Researcher: The target is shikimate kinase from an Oscillospiraceae bacterium: MKNIILIGMPGCGKTTIGKALARRLGREFIDSDTVFEETVYPNISKYFAEKGENEFRREETAILQRLAGKSGCIIATGGGVVERCENKDILRKGGIVVFVNRSPEDIARDVDTSNRPLLAEGRERIFRLFENRIEKYNDFCNIKIENNSTLEELCEKIINEVNSFNG

The starting nanobody, numbered sequentially along its chain, is: EVQLVESGGGLVQPGGSLRLSCAASGFIVGNNEMSWVRQAPGKGLEWVSYIEGGDGTTNYADSVKGRFTISRDNSKNTLYLQMNSLRAEDTASYYCARMPHEGYNYDVWGQGTLVTVSS

The predicted pose of the binder on its target:
């Protein structure tokens, strides 16, 4: 039974959708960032700030290799897994890669209303990151899903697309 | 503990120059996206410039482009803002700030340093 591997921008809904899919399908949910914090260093932001991107990406790739060896899991990945090209084959051998596409406008709207007002530079960063990564997400994925509906509808759509992909 | 401490603000005449420093502790400046953000009296925050972690790609607000230069010295763990051709509208408190990994809001701010551009 192949894994379902979720990729997409920070704030695109990977964790929420992944947990809902796991409950609905009776499968284990795994978040690769949680695995990082359990097995490498308990605070990703501190690790990244101190060790830098290259060290973080090396450890992230190692975690993805381990997770790709599992079966029947729903795996949410970090937003930057597409920044290392070697992760493409790792993920595709590990399961069906689903790009959860959420518009930068929708991401900005959610961030702005949840905990504190989004500053203009935070908004600029969302759009900059989206522009830099959109082609990489498209290249990595087997299935692209637009996150523009209810959680229930998204889960139905993902399940249907995954079932069609398997044949 | 993570800290950012700005210095170098002061009173300067129009057309003058000033160099702001931001000393960081508890993390590596060169590993992180760092920004200068300013707040003019009675106004909201205005982003000025950022420098990306790693390769150090920079960007500037249109209002300062060509006059201000962001830079860093990783051996001193310090961020800089060189401000040339200063104008009255550059009068503000200047803050350095760190953008967290995979986030959209600054997670560390300095206390700010006041720059006054006045005849």

Modeller: Every structure and binding outcome here is a prediction, with no measurement behind it.

Researcher: Would skipping the design with aspartate in place of the binder's Glu102 and phenylalanine in place of Tyr104 mean missing a better binder?

Modeller: No, predicted binding is about the same, so the starting design stays. In CDR3, the shorter acid keeps the salt bridge to target Arg133 but loses the one to Arg57. Phenylalanine still lies against target Pro10 and Ile126 but lacks the hydroxyl to hydrogen-bond with Pro10's backbone.

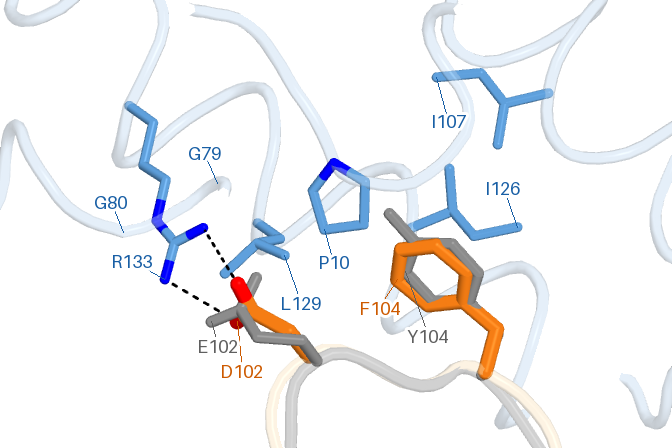
Aspartate in place of Glu102 and phenylalanine in place of Tyr104, with old side chains gray, new ones orange, and target residues including Pro10 and Arg133 blue. The close-ups each come from a single predicted structure, whose polar contacts are dashed; the text counts only contacts that most of the models share.

Researcher: Does valine in place of Tyr50, with isoleucine in place of Gly103, improve recognition?

Modeller: No, predicted recognition worsens, and no reliable pose emerges. CDR2's Tyr50 had rested against target Arg128 and hydrogen-bonded to it, while the binder's Gly103 backbone bonded to target Arg125. Valine may forfeit the first interaction, or isoleucine may crowd the second.

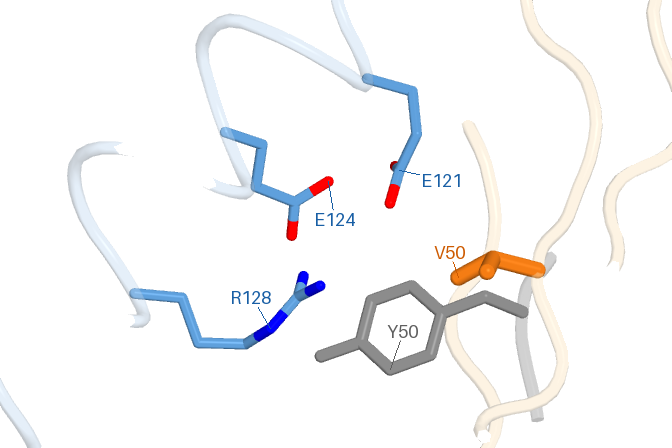
Valine in place of Tyr50, with target Glu121, Glu124 and Arg128.

Researcher: Judge aspartate in place of Glu102 alone: does binding drop?

Modeller: No, it is predicted to climb, making this the best design so far. Asp102 keeps target Pro10 and Arg133 while giving up Arg57, and the binder's Tyr104 gains contact with target Ile107 and Val111. The shorter acid may let the loop settle against that nonpolar patch. Phenylalanine apparently cancels this benefit in the first design.

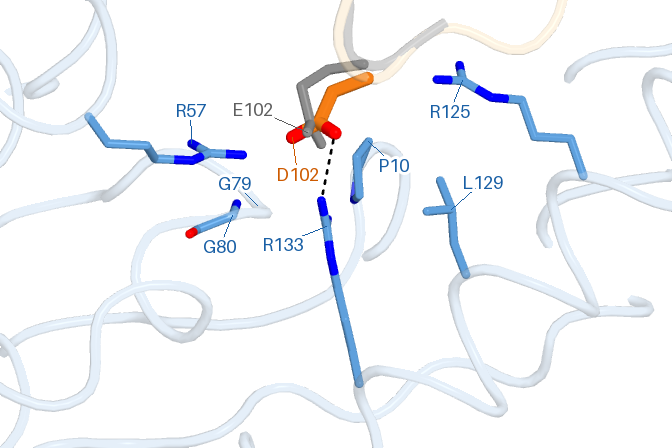
Aspartate in place of Glu102, with target Pro10, Arg57 and Arg133.

Researcher: Claim: asparagine in place of Tyr104 beats the best design so far. Agree or disagree?

Modeller: Disagree; predicted binding is far worse, with no dependable pose. Tyrosine had bonded to the target's Pro10 backbone and nestled among Pro10, Ile107, Val111 and Ile126. Asparagine is probably too small and polar for that hydrophobic site.

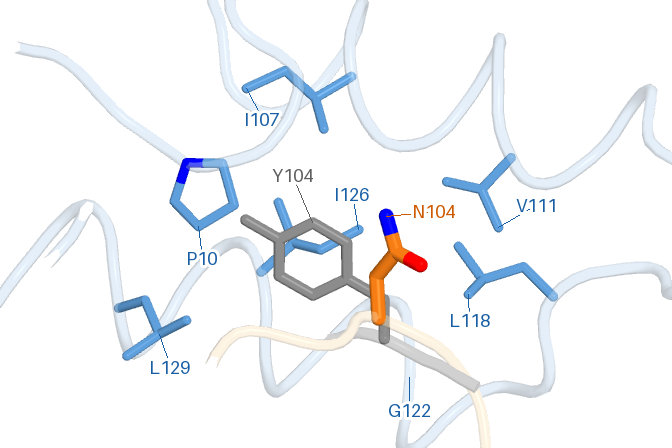
Asparagine in place of Tyr104, with target Pro10, Ile107, Val111 and Ile126.

Researcher: What happens to binding with tyrosine in place of Asp102?

Modeller: It is expected to go down. Tyrosine bonds to target Asp33 and touches Ile44, but abandons Pro10 and the Arg133 salt bridge. Elsewhere the binder gains contacts with target Glu121 and loses some with Ala49 and Phe56, suggesting that the bulky, neutral ring shifts the whole interface.

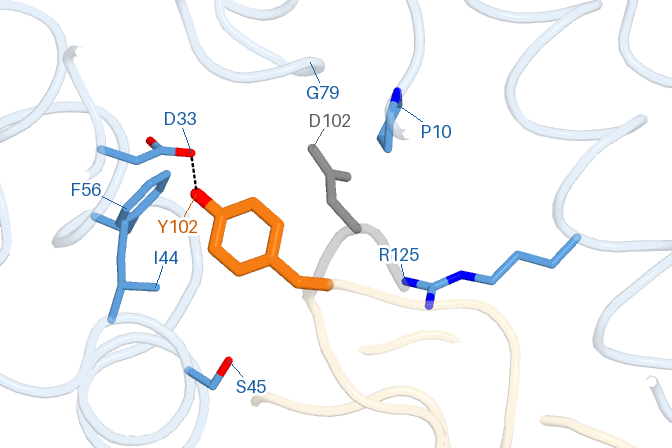
Tyrosine in place of Asp102, with target Pro10, Asp33 and Ile44.

Researcher: If I leave out leucine in place of Asp102 with glutamate in place of Gly103, do I miss a better binder?

Modeller: No, predicted binding declines sharply, and the binder cannot be placed with confidence. Leucine cannot form the salt bridge to target Arg133, and glutamate adds bulk where the binder's backbone had met target Arg125. Either could be responsible.

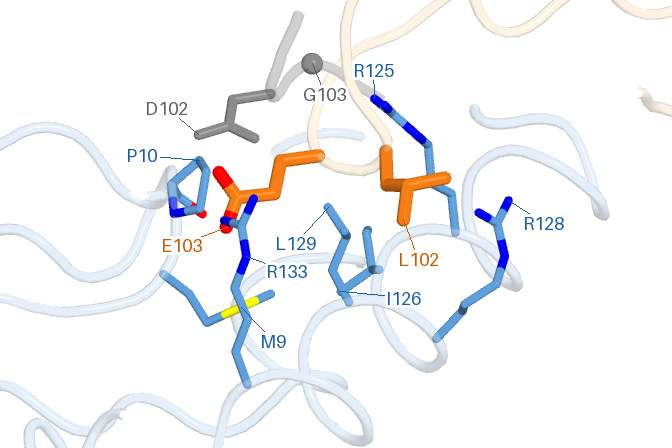
Leucine in place of Asp102 and glutamate in place of Gly103, laid onto the earlier pose, with target Arg125 and Arg133.

Researcher: Does valine in place of Ile28, with glutamine in place of Asn31, improve recognition?

Modeller: No, modelled recognition worsens. In CDR1, Val28 preserves the backbone-to-backbone hydrogen bond with target Ala49. Gln31 still touches target Gly52 but loses asparagine's bonds to the backbone of Ala49 and Glu50, perhaps because its longer side chain overshoots them.

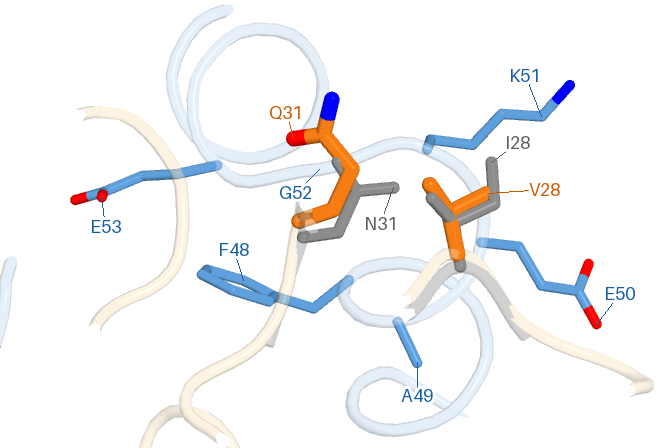
Valine in place of Ile28 and glutamine in place of Asn31, with target Ala49, Glu50 and Gly52.

Researcher: Judge proline in place of Phe27 with aspartate in place of Tyr104: does binding drop?

Modeller: Yes, the predicted drop is steep, and the pose is uncertain. The binder loses the ring that covered target Ala49 and puts a charge where tyrosine filled a hydrophobic site. The asparagine result suggests that losing Tyr104 could suffice, though proline may contribute.

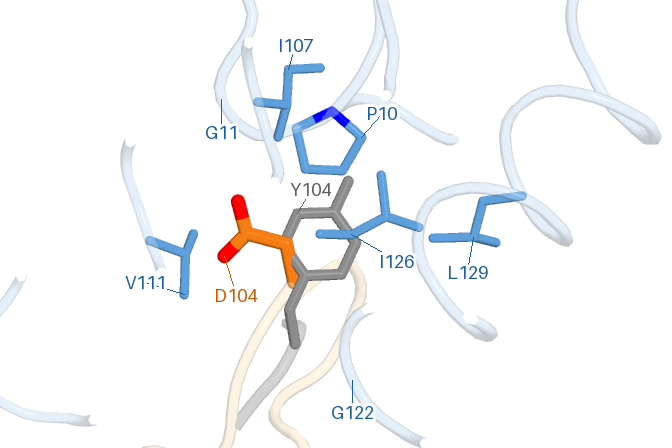
Aspartate in place of Tyr104, with target Pro10, Ile107 and Ile126.

Researcher: Claim: aspartate in place of Glu52 with glycine in place of Asn105 makes a better binder. Agree?

Modeller: Disagree; computed binding is much worse, without a trustworthy pose. CDR2's Glu52 had formed a salt bridge with target Arg128, which a shorter acid might not reach. The binder's Asn105 only grazed the target, but glycine could make CDR3 too flexible.

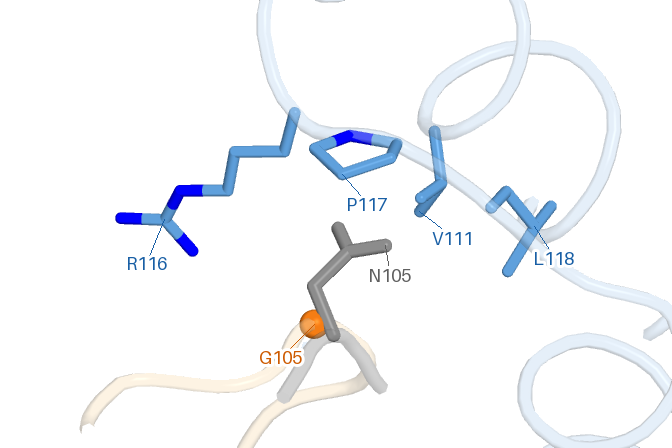
Glycine in place of Asn105, with target Val111, Arg116, Pro117 and Leu118.

Researcher: What happens with isoleucine in place of Met99 and methionine in place of Tyr106?

Modeller: Predicted binding goes down. These CDR3 residues still touch target Arg125 and Leu119 respectively, but tyrosine's hydrogen bond to target Glu121 disappears. Binder Pro100 also loses its backbone bond to Arg125, and Tyr104 leaves target Val111, so the pair may disturb the loop's seating.

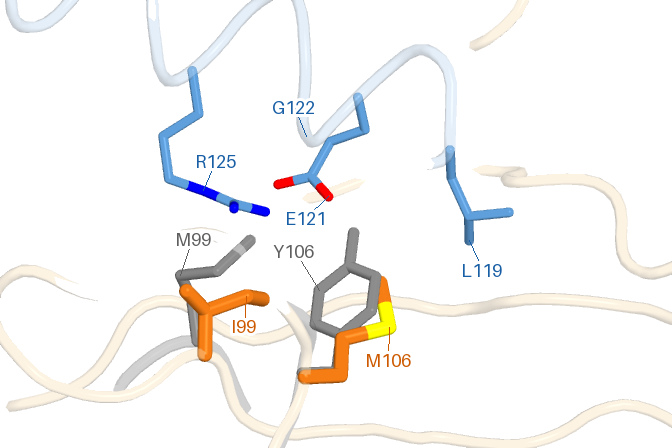
Isoleucine in place of Met99 and methionine in place of Tyr106, with target Leu119, Glu121 and Arg125.

Researcher: Would passing over leucine in place of Arg98 with threonine in place of Tyr106 cost me a better binder?

Modeller: No, expected binding is far weaker, with no convincing pose. Threonine is probably too short to reproduce tyrosine's contacts with target Leu119 and Glu121. The binder's Arg98 only brushed target Ala49, though it might support CDR3's shape.

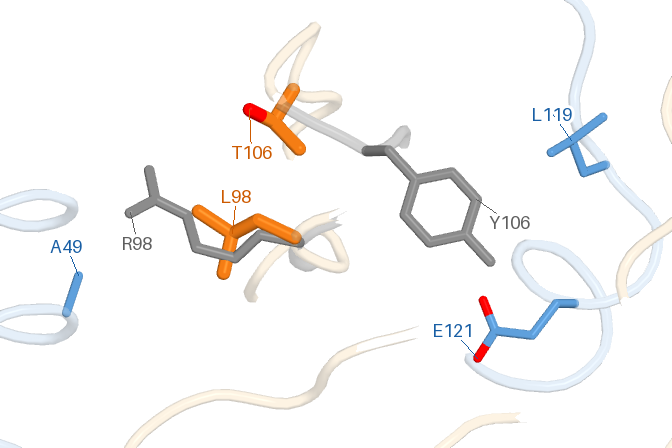
Leucine in place of Arg98 and threonine in place of Tyr106, laid onto the earlier pose, with target Ala49, Leu119 and Glu121.

Researcher: Does valine in place of Ile28, with tyrosine in place of Asn31, improve recognition?

Modeller: Yes, predicted recognition improves, and both edits join the best design so far. Val28 keeps the backbone bond to target Ala49, while Tyr31 trades asparagine's hydrogen bonds for contact along target Glu50, Lys51 and Gly52. The glutamine design also has Val28, so tyrosine accounts for the difference between them, probably by covering more surface.

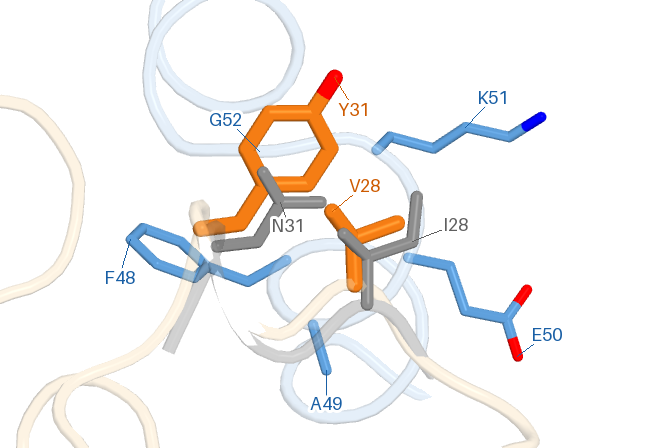
Valine in place of Ile28 and tyrosine in place of Asn31, with target Ala49, Glu50, Lys51 and Gly52.

Researcher: Judge aspartate in place of the binder's Tyr50: does binding drop?

Modeller: Yes, computed binding drops heavily. The ring contact and hydrogen bond with target Arg128 vanish. Although an acid might seem to suit arginine, both Asp50 and the binder's Glu33 end up near target Glu121, where like charges probably repel.

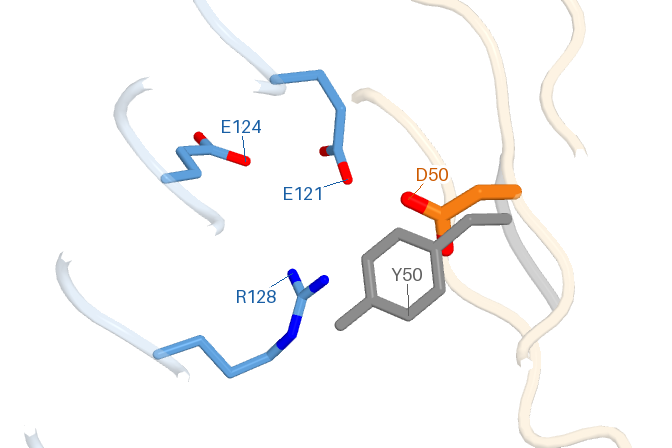
Aspartate in place of Tyr50, with target Glu121, Glu124 and Arg128.

Researcher: Claim: tyrosine in place of Glu52 with valine in place of Asp102 beats the best design so far. Agree?

Modeller: Disagree; it is predicted to bind far worse. Tyr52 lies against target Arg128 and hydrogen-bonds to it, but the salt bridge is gone. Val102 makes no lasting contact, whereas aspartate engaged target Pro10, Arg133 and the Gly80 backbone. Removing both acids plausibly spoils the charge match.

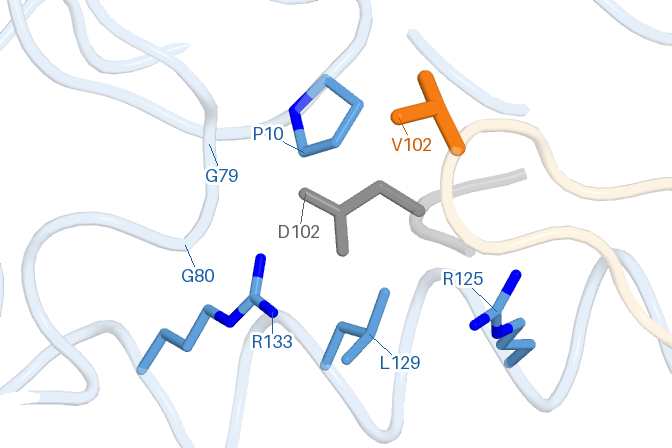
Valine in place of Asp102, with target Pro10, Gly80 and Arg133.

Researcher: What happens with glutamate in place of Gly26 and phenylalanine in place of Asn105?

Modeller: Predicted binding goes up, and both edits carry forward. Where asparagine skimmed the surface, Phe105 presses against target Val111, Arg116 and Leu118, although the binder's framework Trp109 loses target Leu119. CDR1's Glu26, like glycine, scarcely reaches target Glu50. The ring's added contact is the likelier cause, but neither edit appears alone.

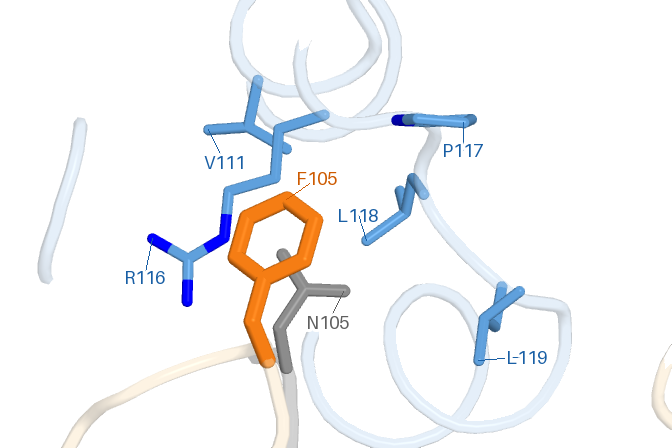
Phenylalanine in place of Asn105, with target Val111, Arg116 and Leu118.

Researcher: Would omitting aspartate in place of Asn59 with tyrosine in place of Asp102 mean missing a better binder?

Modeller: No, modelled binding declines greatly, leaving the pose unresolved. Tyrosine again removes the charged partner of target Arg133. CDR2's Asn59 had only faint contact with target Glu124, but an acid there might be repelled.

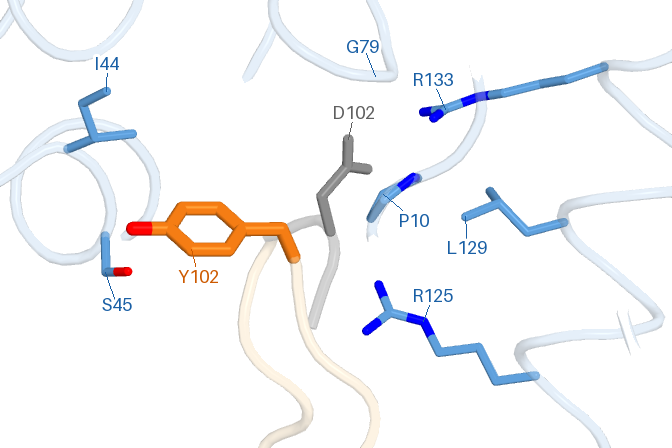
Tyrosine in place of Asp102, with target Pro10, Ile44 and Arg133.

Researcher: Which design is best overall?

Modeller: The one carrying Glu26, Val28, Tyr31, Asp102 and Phe105. It has a confidently modelled interface and is predicted to bind far better than the start: EVQLVESGGGLVQPGGSLRLSCAASEFVVGYNEMSWVRQAPGKGLEWVSYIEGGDGTTNYADSVKGRFTISRDNSKNTLYLQMNSLRAEDTASYYCARMPHDGYFYDVWGQGTLVTVSS

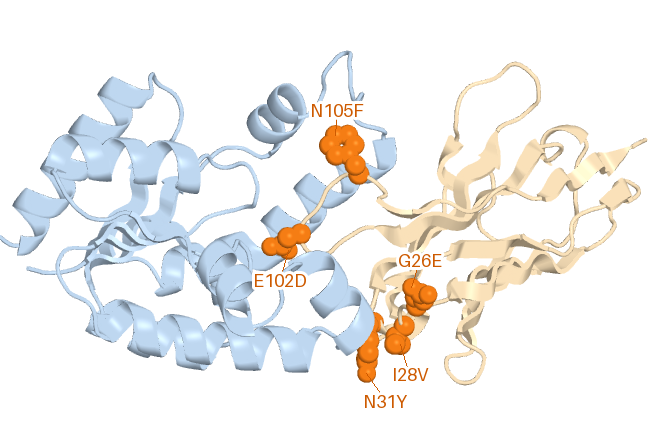
The final complex, with the target pale blue, the binder pale orange, and side chains that differ from the start as orange spheres.

Researcher: What does this target want from a binder?

Modeller: In CDR3, the predictions favor a short acid at 102 for target Arg133, and tyrosine at 104 to fill the hydrophobic site and bond to target Pro10. In CDR2 they favor tyrosine at 50 against target Arg128, and in CDR1 tyrosine at 31 along target Glu50 to Gly52.

Paired edits give less certain support for the binder's Glu52 beside target Arg128, Gly103 beside Arg125, Phe105 against Val111 and Leu118, and Tyr106 bonding to Glu121. The predictions argue against small polar residues at binder position 104, uncharged replacements at 102, and an acid at 50, where the target's own Glu121 lies close.